# Nanobody binding to a PCP reductase family protein from Omnitrophica bacterium

Target sequence: MTDSPKVNADFPWDSDAAAKFQEMLRRMPVFARPMAERPVARKAEQLAVAGGQSAVSVRYLIDAFFEVTPFGFHGPMMTDMEAVGLDYRSFGHPRDYTRG

Starting nanobody, numbered sequentially rather than by an antibody scheme: QVQLVESGGGLVQAGGSLRLSCAVSGRTSSTFLVGWFRQAPGKEREFVATILWSAGFTLYADSVKGRFTISRDTAKNMVFLQMNSLKIEDTALYYCAVIRRGRTGSVTDPSTYDYWGQGTQVTVSS

All structures and binding outcomes here were computed, not measured.

## The target loops around Phe11 and Ser54

The first variant combined F32L, S54D and R101Q. In the starting nanobody, the initial baseline, Phe32 lay against target Phe11, Pro12 and Ser54, binder Ser54 hydrogen-bonded to target Asn8, and Arg101 formed a salt bridge with target Asp10. The modelled interaction became much weaker, with no reliable pose. Removing a positive charge and adding a negative one near an acidic loop may have contributed.

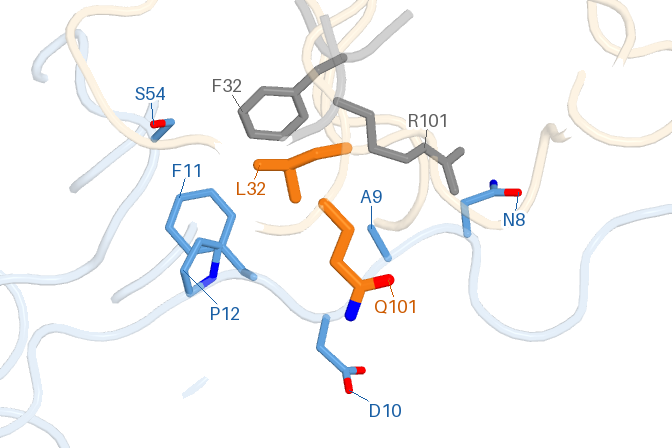
F32L and R101Q near target Asp10, Phe11 and Pro12, with old side chains gray, new ones orange and target residues blue. In every panel, a dashed line is a polar contact in that particular model; the text counts only contacts that most of the models share.

L59F, T104N and G105Q changed a leucine resting on target Ala50, a threonine against target Pro12, and a glycine whose backbone hydrogen-bonded to target Ser54. The modelled interaction weakened, and the binder's placement was uncertain. Glycine allows close backbone approaches that a side chain might obstruct.

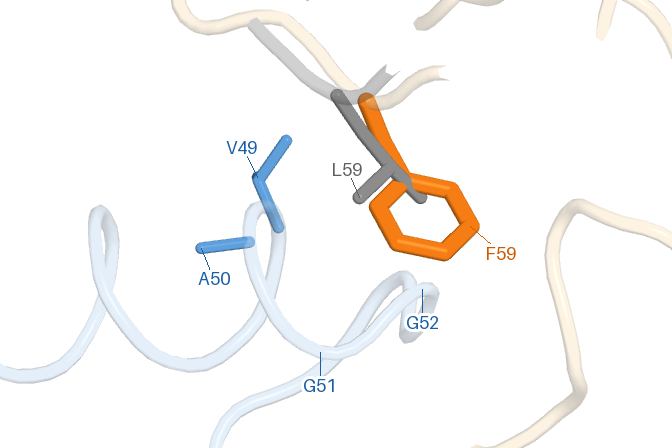
L59F beside target Val49 and Ala50.

R103H, G105L and S106R all fell in CDR3, where Arg103 grazed target Ser54 and Ser106 grazed target Gly52 and Gln53. Predicted binding dropped steeply, leaving no dependable pose. Larger residues at 105 and 106 may have crowded the backbone pairing with the target loop.

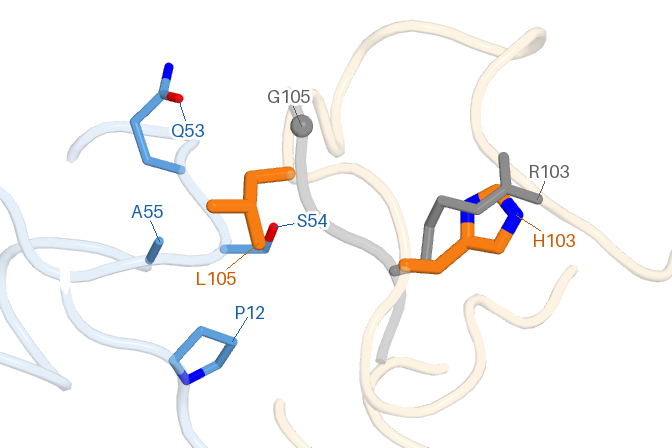
G105L and R103H, overlaid on the baseline pose near target Gln53, Ser54 and Ala55.

## The target helix and its neighboring loops

A55D replaced a CDR2 alanine that lightly touched target Arg42, and G102F replaced a CDR3 glycine with no lasting contact. The modelled interaction was far weaker on this baseline. No clear pose emerged, and the sparse original contacts did not explain the loss.

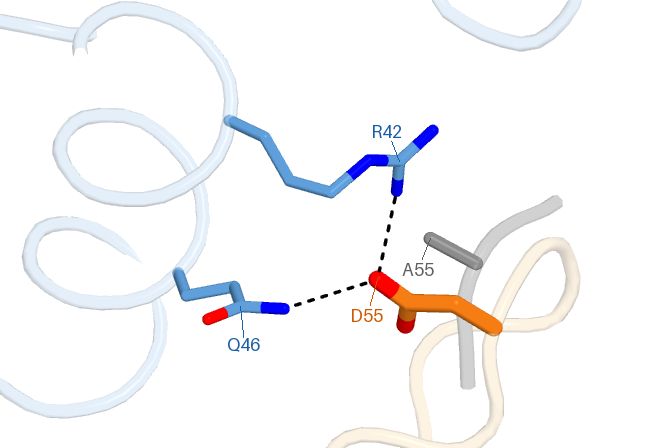
A55D near target Arg42 and Gln46.

The next variant carried F57A, G105R and V107T. Phe57 lay along target Arg42, Glu45, Gln46 and Val49, while Val107 covered target Gly52 through Ser54 and paired its backbone with that of Gly52. A large fall in predicted binding followed, without a settled pose. Nonpolar surface was lost at both the helix and the loop, a plausible cost alongside the loss of Gly105.

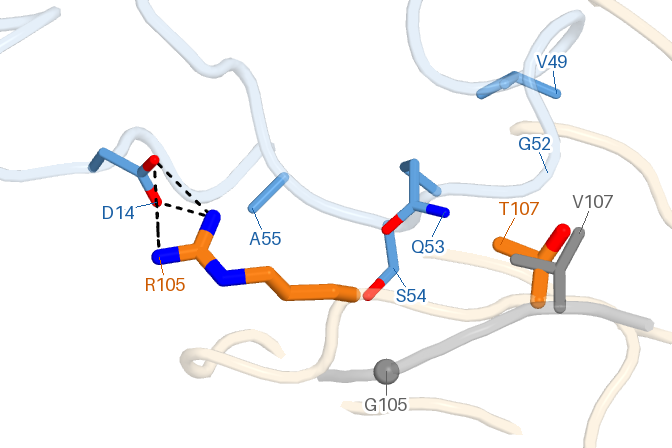
V107T and G105R beside target Gly52, Gln53 and Ser54.

L59I, R101F and R103Y altered the binder's contacts with target Ala50, Asp10 and Ser54, respectively. The modelled interaction weakened sharply, and no pose was trustworthy. Phenylalanine could not reproduce the salt bridge, though its share of the loss was unknown.

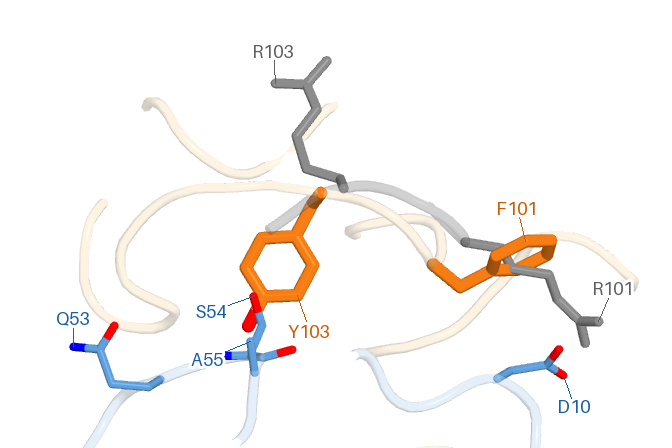
R101F and R103Y, overlaid on the baseline pose near target Asp10 and Ser54.

F32V and F57Y changed the rings lying on the target's Phe11 loop and on its helix. This pair also made the modelled interaction much weaker and the pose uncertain. Valine probably covered less of the loop, while tyrosine added a hydroxyl that may have lacked a partner.

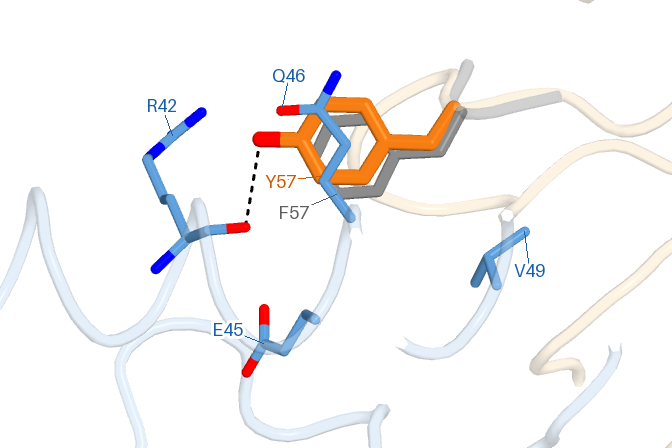
F57Y against target Arg42, Glu45, Gln46 and Val49.

F57W enlarged the ring on the helix, and R103L replaced the arginine brushing target Ser54. Predicted binding was greatly reduced, with no convincing placement. Tryptophan may have fitted the helix poorly, but losing a positive charge could also have mattered.

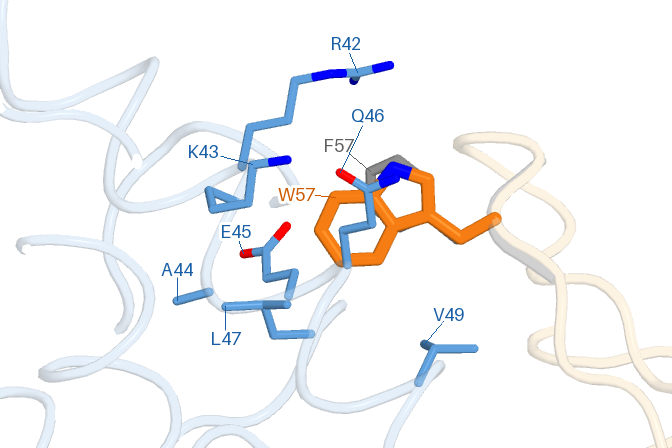
F57W, overlaid on the baseline pose along the target helix from Arg42 to Val49.

## The Gly52–Ser54 loop and the surrounding packing

G105S and S106N were modest enlargements where the binder met target Gly52 through Ser54. The modelled interaction was nevertheless far weaker, and the pose was unresolved. This stretch may have had little spare room, or needed a backbone shape that favors glycine.

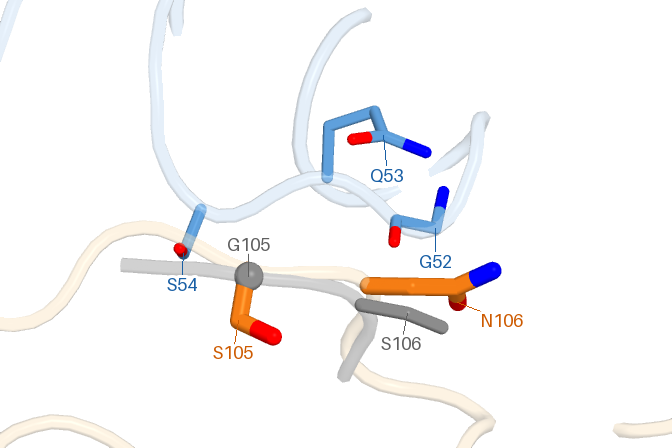
G105S and S106N next to target Gly52, Gln53 and Ser54.

F32M, L52F and L59E changed two residues touching target Phe11 and the leucine on target Ala50. The result was a much weaker modelled interaction, lacking a reliable pose. Reshaping the packing around Phe11 and placing a charge by a nonpolar patch were both possible causes.

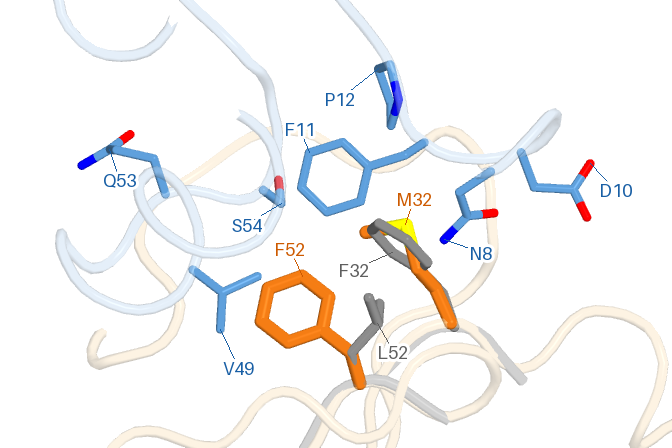
F32M and L52F, overlaid on the baseline pose around target Phe11 and Pro12.

L59V and V107I kept nonpolar side chains against target Ala50 and the Gly52–Ser54 loop. Predicted binding fell heavily, and the binder found no definite position. At one or both sites, shape seemed to matter beyond hydrophobicity.

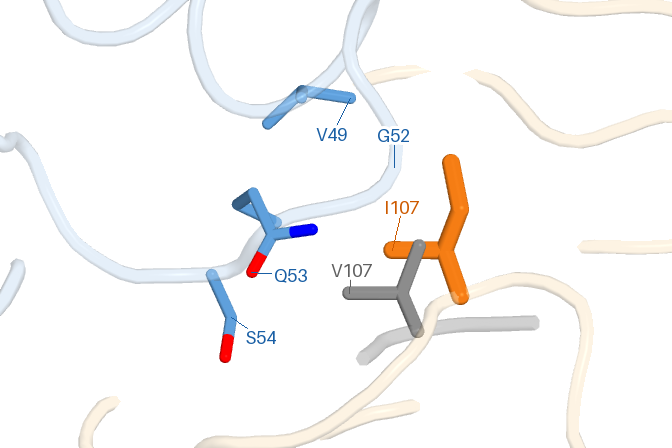
V107I near target Val49 and Gly52 through Ser54.

T104A trimmed the side chain on target Pro12, and G105Q added one where the backbone met target Ser54. The modelled interaction became far weaker, again without a credible pose. This fitted a need for glycine at 105, although lost packing at 104 could have contributed.

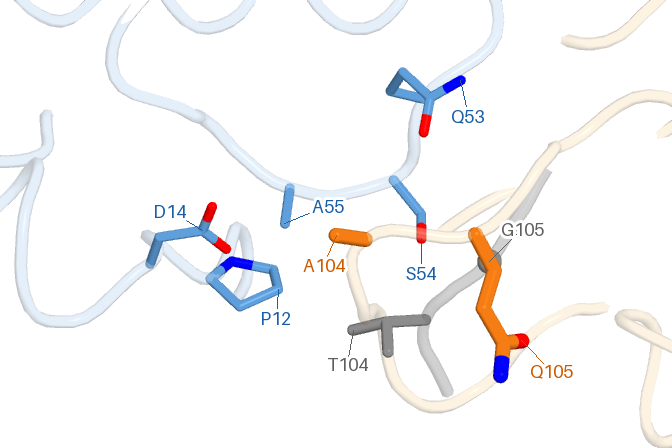
G105Q and T104A near target Pro12 and Ser54.

F57A removed the ring on the target helix, while R101E reversed the charge facing target Asp10. Predicted binding declined greatly, and no firm pose remained. Lost packing and repulsion between acidic groups were reasonable explanations.

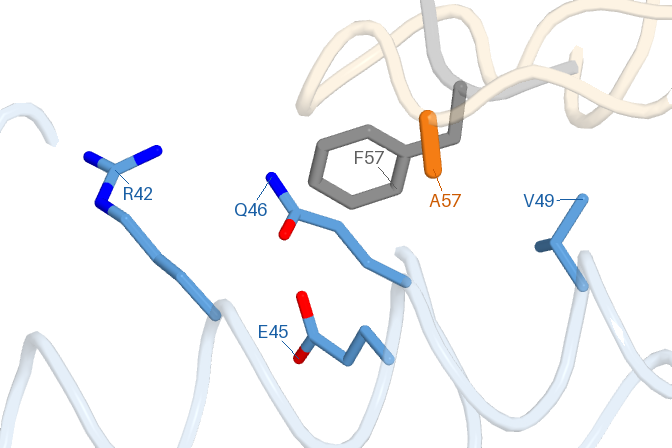
F57A opposite target Arg42, Glu45, Gln46 and Val49.

## The surface around target Pro12 and Asp14

I99F changed a CDR3 residue with no persistent target contact, and T104R replaced the threonine on target Pro12. The modelled interaction grew stronger, and this variant became the baseline. Phe99 packed against target Ser54, while Arg104 formed a salt bridge with target Asp14 and touched target Ala55. Longer side chains apparently reached unused surface, though their contributions could not be separated.

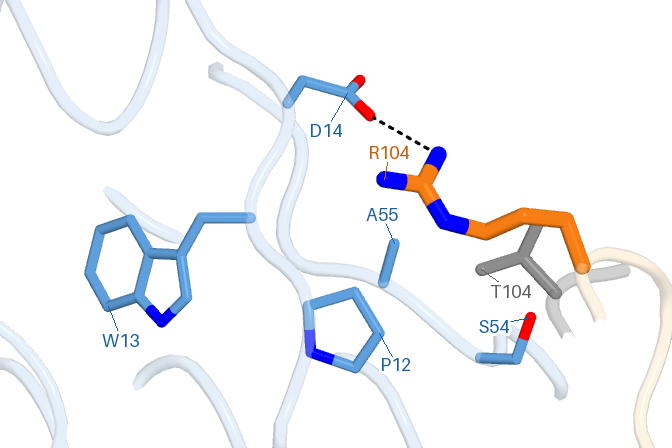
T104R among target Pro12, Asp14 and Ala55.

On that baseline, F32Y added a hydroxyl to the ring by target Phe11 and Pro12, and L59V shortened the leucine that had started against target Ala50. The modelled interaction weakened greatly, leaving the pose in doubt. L59V had now appeared in two much weaker variants, but a poorly accommodated hydroxyl was also plausible.

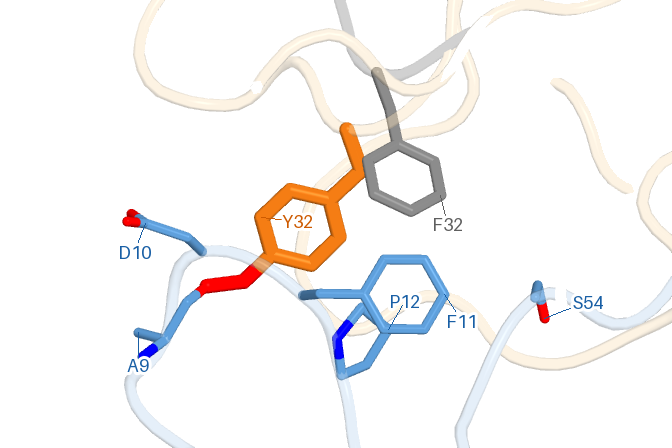
F32Y beside target Asp10, Phe11 and Pro12.

R104G and G105I replaced the arginine paired with target Asp14 and the glycine bonded to target Ser54. Predicted binding was much weaker. In a shifted pose, the Gly104 backbone hydrogen-bonded to target Ser54, which Ile105 only skimmed. Binder Phe32 and Ser54 gained contact with target Asp10, and Leu33 with target Phe11, but Phe32 left target Ser54 and Phe57 left target Glu45. The salt bridges from positions 101 and 104 both disappeared, which probably outweighed the new packing.

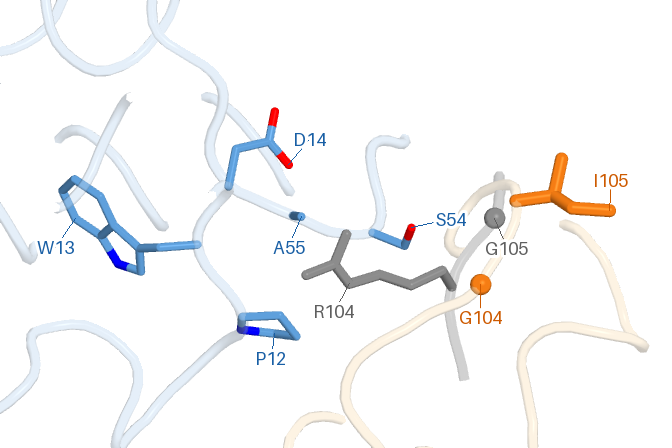
R104G and G105I near target Asp14, Ser54 and Ala55.

S29L, at a CDR1 position with no steady contact, was combined with A55D and G102F, whose original residues had grazed target Arg42 and made no lasting contact, respectively. The modelled interaction strengthened, making this the new baseline. Asp55 hydrogen-bonded to target Gln46, Phe102 packed on target Pro12 and Ala55, and Leu29 still had no stable partner. As the pose shifted, Phe32 traded target Ser54 for Asp10, Leu33 reached target Phe11, and Leu52 reached target Glu45, while Phe57 left target Arg42 and Glu45. A55D and G102F had fared badly on the starting design, so their effect appeared to depend on Phe99, Arg104, Leu29 or some combination.

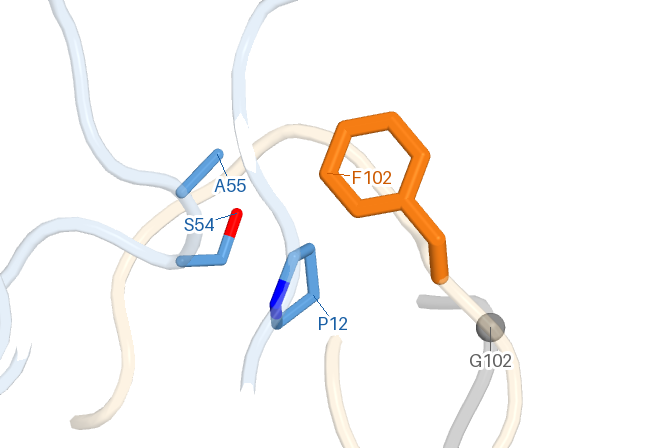
G102F beside target Pro12, Ser54 and Ala55.

## The groove between target Phe11 and the Gly52 loop

L52Q, G105R and V107N were made next. Leu52 now touched target Phe11, Glu45, Gln46 and Val49, and Gly105 and Val107 paired with the backbone of target Ser54 and Gly52. The modelled interaction was far weaker, with no secure pose. Polar amides probably suited the packing sites poorly, and arginine may have obstructed the backbone pairing.

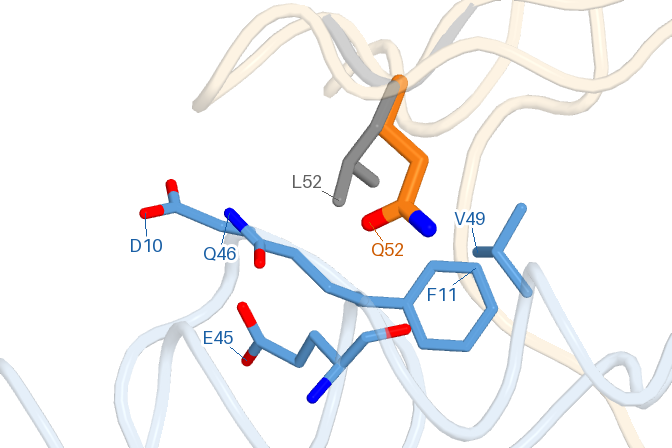
L52Q, overlaid on the baseline pose near target Phe11, Glu45, Gln46 and Val49.

S54K, S106L and V107L changed a serine against target Asp10, a serine hydrogen-bonded to the target Gly52 backbone, and the valine covering that loop. Predicted binding suffered a large loss, and the pose was undetermined. All three side chains grew and a hydrogen-bonding hydroxyl at 106 was lost, which may have outweighed any attraction between lysine and target Asp10.

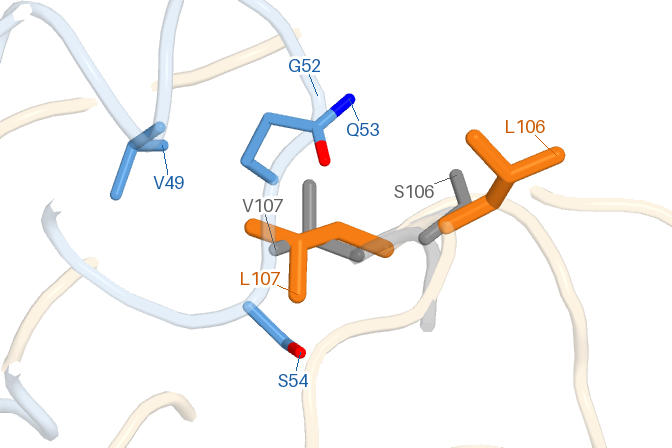
V107L and S106L, overlaid on the baseline pose beside target Gly52 through Ser54.

## The overall interface

The best design carried S29L, A55D, I99F, G102F and T104R. Its modelled interaction was much stronger than that of the starting nanobody, and its interface was predicted with confidence.

Final sequence: QVQLVESGGGLVQAGGSLRLSCAVSGRTLSTFLVGWFRQAPGKEREFVATILWSDGFTLYADSVKGRFTISRDTAKNMVFLQMNSLKIEDTALYYCAVFRRFRRGSVTDPSTYDYWGQGTQVTVSS

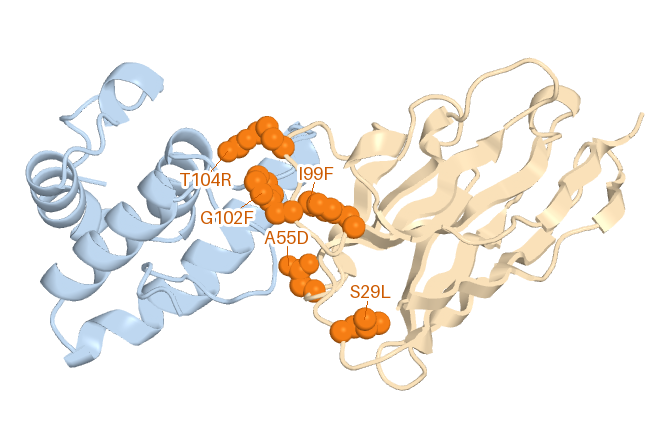
The final complex, with the target pale blue, the binder pale orange and the mutated side chains as orange spheres.

The predictions favored nonpolar packing across the target's Phe11–Pro12 loop and adjoining helix. Binder Phe32, Leu33 and Leu52 surrounded target Phe11, Phe57 covered target Gln46, Val49 and Ala50, and Phe99 and Phe102 lay on target Pro12. Favored polar partners were arginine at 104 for target Asp14 and, in this background, aspartate at 55 for target Gln46, with a small serine at 54 beside target Asp10.

Along target Gly52 through Ser54, the predictions favored close hydrogen bonding from the binder backbone at 103, 105 and 107, with glycine at 105, serine at 106 and valine at 107. They argued against any side chain at 105, bulk at 106, and even conservative replacements of Phe32, Leu52, Phe57 or Val107. Variants that changed Leu59 or Arg101 were also all predicted to bind more weakly, although neither was among the final design's main contacts. Because every variant combined mutations, these preferences were inferred from patterns, and no single mutation's effect was isolated.